A tyrosine on a surface loop is the landmark of this site on ribonuclease T2 from Sphingomonadaceae. Nearby lie a tryptophan and a helix bearing histidines and a lysine. Our binder is a nanobody of 121 residues. None of its versions has been made or assayed, and all structures and binding outcomes here are computed.

Target sequence: MVPIDGYILALSWSPQHCARARNPDRFQCENNRFGFILHGLWPQGRNGSWPQYCRPAAPLSAAVLRSNLCATPSANLMQHEWAKHGTCMARKPEAYFDQARAAYGRLRFPDTLALARRDGLTVGSLTAAMVSANGRALSARSIKIRTTRDGWLEEVQICLDRRQRFAVCGADDRPAPSPTRAIRIRL

Starting nanobody: QVQLVESGGGLVQAGGSLRLSCTASGYFIFLFILAWYRQAPGKERELVAAISSDGSTKYADSVKGRFTISRDNTKNTVSLQMDSLKPEDTAVYYCNAIDREFGGEGTATFWGQGTQVTVSS

Numbering runs sequentially along each chain and follows no antibody scheme. At the start, target Y53 is surrounded by binder V2 from the framework, F32 from CDR1, and D99, A108 and F110 from CDR3. Binder F30 and L31 rest against the target helix around N76. Each trial mutates the incumbent, meaning the best design so far, and is judged against it.

## Trial 1: G106R

Computationally, the binder carrying G106R compares favorably with the starting design. In CDR3, G106 offers only backbone hydrogen bonds, to target Q52 and K84. Arginine keeps the bond to K84, lies against target W50 and forms a salt bridge with target D173. Elsewhere, binder Y27 settles against target R55 and P56.

The likely lesson is that arginine suits an aromatic ring with an acid nearby: its long chain covers the ring while its tip pairs with the charge. G106R is carried forward.

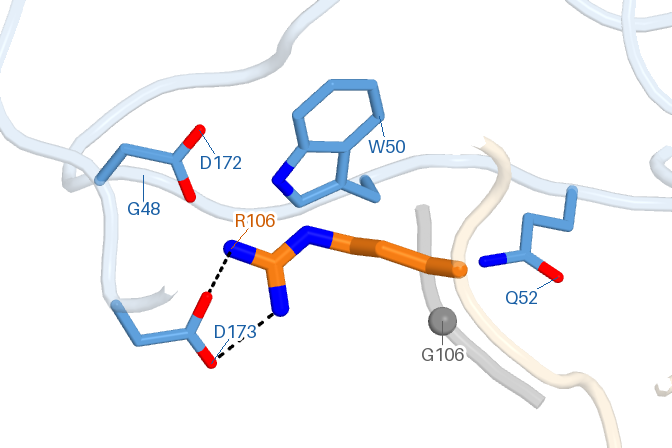
G106R beside target W50, Q52 and D173, with the old side chain in gray, the new one in orange and target residues in blue. Dashes in these pictures mark polar contacts in a single prediction; a bond that most other predictions lack is treated as absent in the text.

## Trial 2: D99V

Variant D99V behaves in the model as a severely compromised binder. D99, in CDR3, hydrogen-bonds to target Y53, forms a salt bridge with target K84 and packs against both. Valine can supply neither polar interaction, and the variant cannot be placed reliably on the target. We infer that the carboxylate anchors the loop. The incumbent keeps D99.

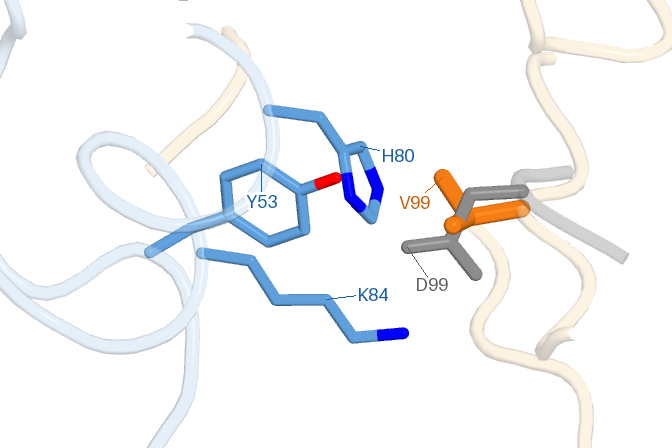
D99V laid onto the earlier design's pose, with target Y53, H80 and K84.

## Trial 3: Y27A

Given Y27A, the model expects improved binding. The CDR1 tyrosine leans on target R55 and P56, whereas alanine touches target Y53. Other contacts shift too: binder D99 gains a hydrogen bond to target H80 and binder D54 meets target R22, while the backbone of binder G104 loses its bonds to target Q157 and R174.

The benefit may come from the contact with Y53 or from this wider resettling. Y27A joins G106R in the incumbent.

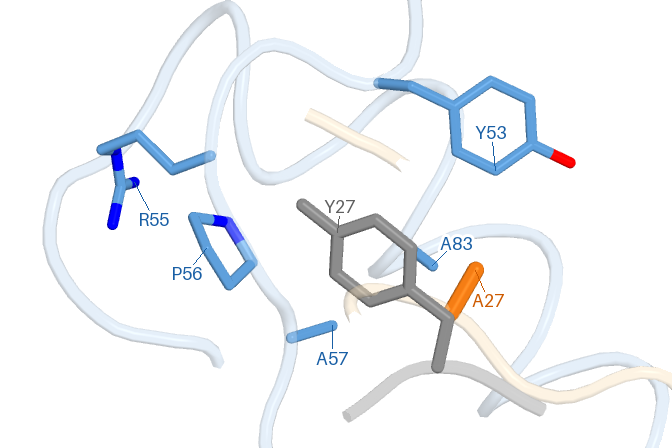
Y27A with target Y53, R55 and P56.

## Trial 4: F102N

With F102N, the binder is predicted to bind about as strongly as the incumbent. The CDR3 phenylalanine lies against target S12, H17 and H39. Asparagine instead contacts target E155 and hydrogen-bonds to it. A polar interaction seems to compensate for the lost ring packing, and with no clear gain, F102 stays.

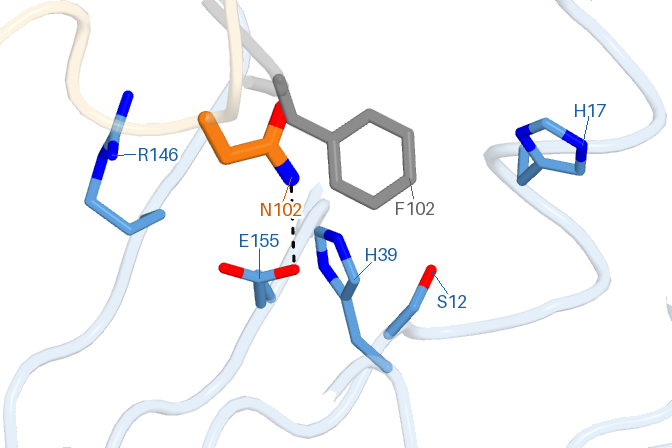
F102N with target S12, H17, H39 and E155.

## Trial 5: A108D

When A108D is introduced, predicted binding declines sharply. A108, in CDR3, sits against target Y53. Aspartate gives up that contact for a salt bridge with target K84. Binder F32 also leaves Y53, and binder G26 loses its backbone hydrogen bond with target A57.

Notice that a new salt bridge does not guarantee a gain. Plausibly, a carboxylate is costly to bury beside the ring, especially when binder D99 already pairs with the same lysine. We retain A108.

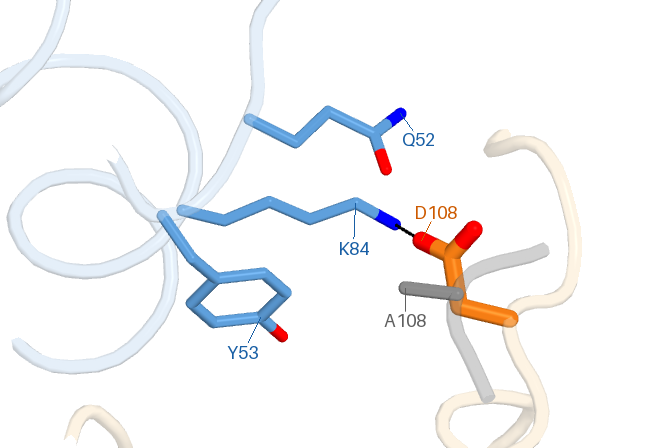
A108D with target Q52, Y53 and K84.

## Trial 6: A27F+L31F

In the computation, the binder carrying A27F+L31F binds better than the incumbent. Both positions are in CDR1. F27 packs against target Y53, as alanine does, while F31 keeps leucine's contacts with target L77 and H80 and adds N76. Binder V2 moves from target Y53 to P56, and binder E105 gains a hydrogen bond to target H39.

Fuller nonpolar coverage of the loop and helix is a reasonable explanation, but we cannot credit either mutation separately. Both are carried forward.

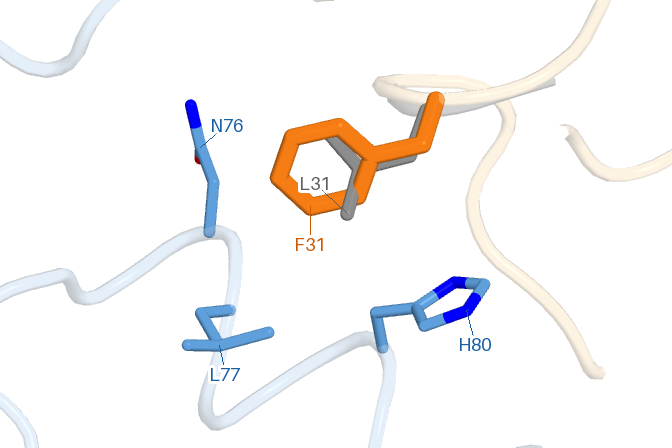
L31F with target N76, L77 and H80.

## Trial 7: S56E+A108W

Should S56E+A108W be made, recognition of the target is expected to deteriorate. In CDR2, S56 only grazes target R22. Glutamate forms a salt bridge with it, but binder D54 loses its own, so one ion pair merely replaces another. W108 keeps the contact with target Y53 and extends to Q52, while binder E105 loses its hold on target H39.

The bulky tryptophan may displace CDR3, although the paired mutations leave the cause open. Neither is kept.

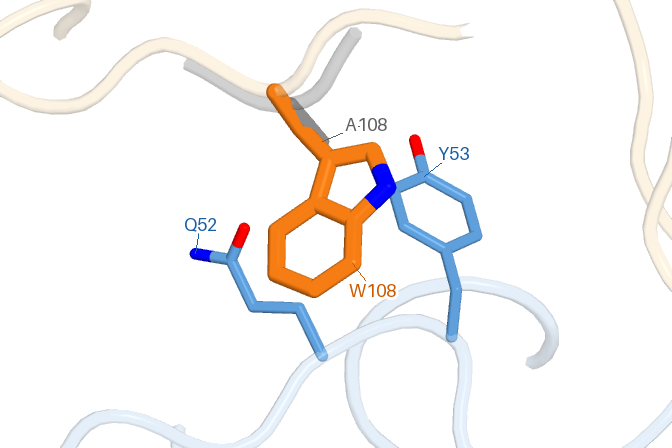
A108W with target Q52 and Y53.

## Trial 8: F32L+D99V

Variant F32L+D99V is modelled as a far weaker binder. In the incumbent, F32 rests on target Y53, while D99 hydrogen-bonds to that tyrosine and pairs with target K84. No trustworthy complex emerges for the variant, so there are no new contacts to read. D99V alone has a similar effect in trial 2 and could account for this result, leaving the effect of F32L unknown. The incumbent stands.

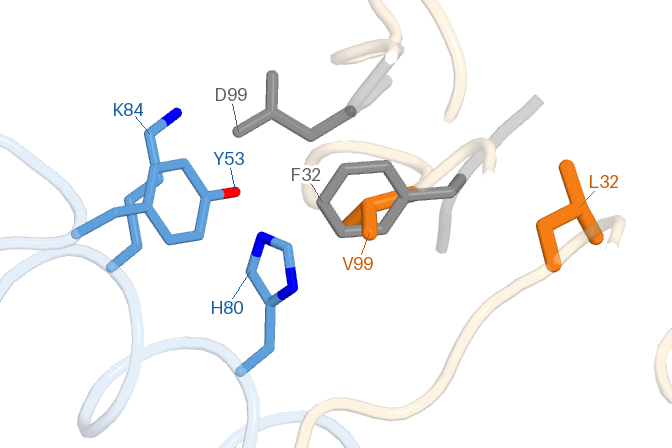
F32L+D99V with target Y53, H80 and K84.

## Trial 9: F28K

Given F28K, the model expects essentially unaltered binding. F28, in CDR1, spreads across target A57, A58, P59 and Q79. Lysine retains only Q79, while binder R106 gains a hydrogen bond to the backbone of target G48. Either that bond offsets the loss, or the ring contributes less than its broad footprint suggests. F28 remains.

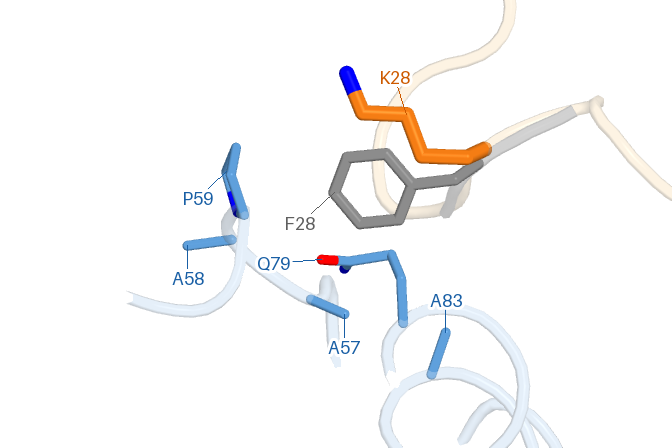
F28K with target A57, A58, P59 and Q79.

## Trial 10: E101H

Next we evaluate E101H, whose computed binding roughly matches the incumbent's. The CDR3 glutamate forms a salt bridge with target R174. Histidine loses it and only brushes target H39, L77, H80 and E81. This ion pair appears dispensable, perhaps because its attraction barely repays the cost of taking both charges out of water. The mutation is not adopted.

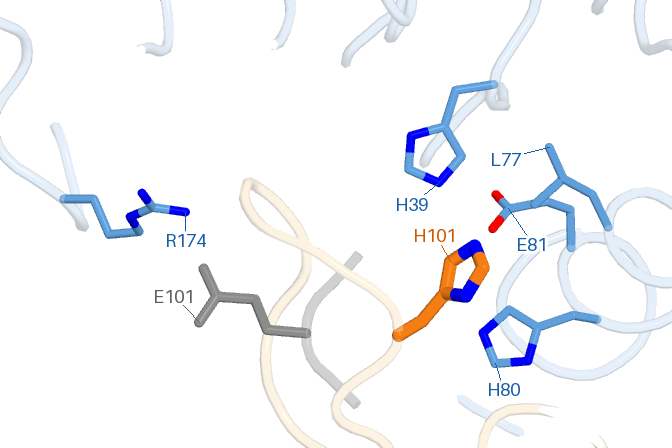
E101H with target H39, L77, H80, E81 and R174.

## Trial 11: G26Y

When G26Y enters the incumbent, modelled binding declines. G26, in CDR1, makes a backbone-to-backbone hydrogen bond with target A57. Tyrosine replaces this with packing against target C54, R55 and P56, and binder V2 loses contact with P56. Glycine probably permits a close approach of the two backbones that a large side chain prevents. We keep G26.

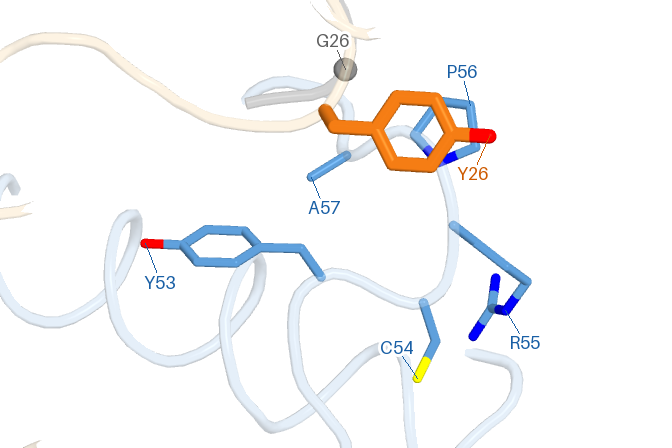
G26Y with target C54, R55, P56 and A57.

## Trial 12: F31Y

Should F31Y be made, recognition is predicted to continue much as before. Tyrosine preserves the ring's packing against target N76, L77 and H80 and adds a hydrogen bond to the backbone of L77. A hydroxyl must give up bonds to water to make such a contact, which may explain the even result. F31 stays.

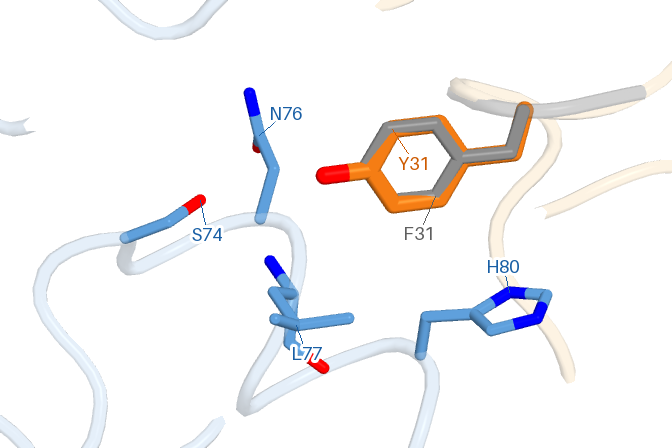
F31Y with target N76, L77 and H80.

## Trial 13: S53G

Computationally, the binder carrying S53G binds comparably to the incumbent. Binder S53, in CDR2, lies just within reach of target R22 and N23, and glycine keeps only a glancing contact with N23. There seems to be little to lose at this edge of the interface, and the incumbent is unchanged.

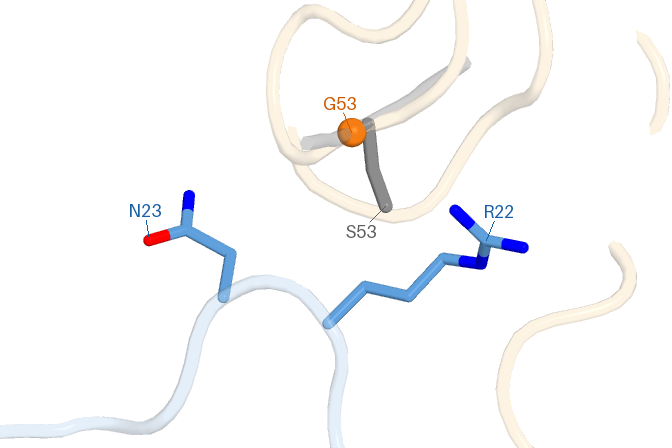
S53G with target R22 and N23.

## Trial 14: F31A

Variant F31A behaves in the model as roughly equivalent to the incumbent. Alanine still touches target H80 but no longer reaches N76 or L77. Meanwhile, binder F30 gains contact with target H80 and binder D99 with target Y53, although binder F102 loses its packing against target H17 and H39.

Neighbors may compensate for the missing ring. The result also cautions us against attributing the gain in trial 6 to L31F alone. F31 is retained.

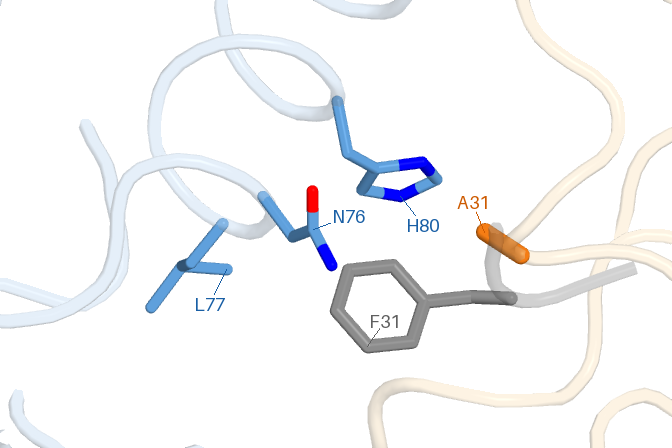
F31A with target N76, L77 and H80.

## Trial 15: G26L+G103Y

Given G26L+G103Y, the model expects greatly diminished binding. L26 loses glycine's backbone bond with target A57 and scarcely reaches P56. In CDR3, Y103 trades glycine's backbone bond to target Q157 for packing and a hydrogen bond with target H17. Binder V2, F28 and F31 also lose contact with target P56, A58 and L77, respectively.

Both glycines may allow a close fit that larger residues disturb. Trial 11 supports that reading for position 26, but G103Y is never tried alone. Neither mutation is kept.

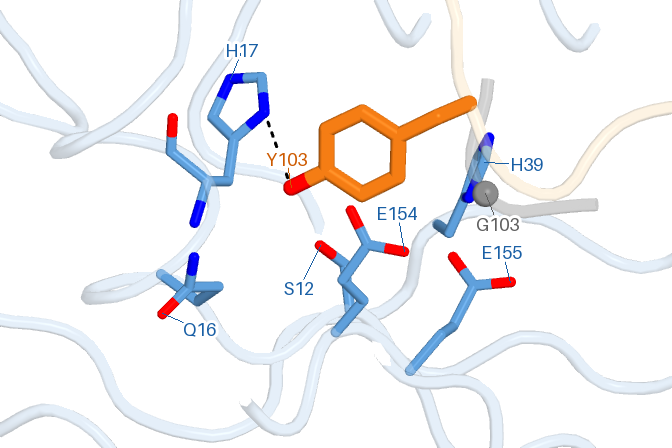
G103Y with target S12, Q16, H17 and H39.

## The final design and what the target favors

The best design overall is the incumbent from trial 6. It differs from the start by Y27F+L31F+G106R and is predicted to bind far better, with a confidently modelled interface.

Final nanobody: QVQLVESGGGLVQAGGSLRLSCTASGFFIFFFILAWYRQAPGKERELVAAISSDGSTKYADSVKGRFTISRDNTKNTVSLQMDSLKPEDTAVYYCNAIDREFGGERTATFWGQGTQVTVSS

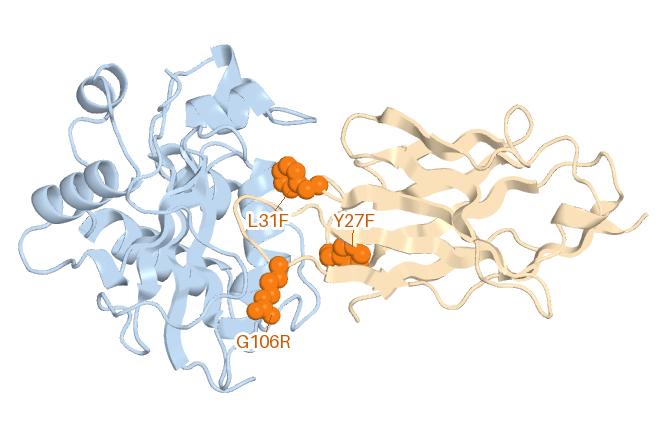
The final complex, with the target in pale blue, the binder in pale orange and the side chains of Y27F+L31F+G106R as orange spheres.

The predictions favor a binder that surrounds target Y53 with nonpolar side chains, here F27, F32, A108 and F110, and ties it to target K84 through an aspartate at binder position 99. They also favor arginine at 106, where it spans target W50 and D173. At binder position 27, alanine and phenylalanine both reach Y53, and both appear in improved designs.

Some binder positions seem best kept small: glycine at 26 for its backbone bond, alanine at 108 and, less certainly, glycine at 103. Position 31 accepts phenylalanine, tyrosine or alanine about equally, and positions 28, 53, 101 and 102 tolerate the replacements tried.

The predictions argue against removing the carboxylate at 99, placing an acid at 108, or trading glycine's backbone hydrogen bonds for side-chain bulk. A new contact should always be weighed against the ones it displaces.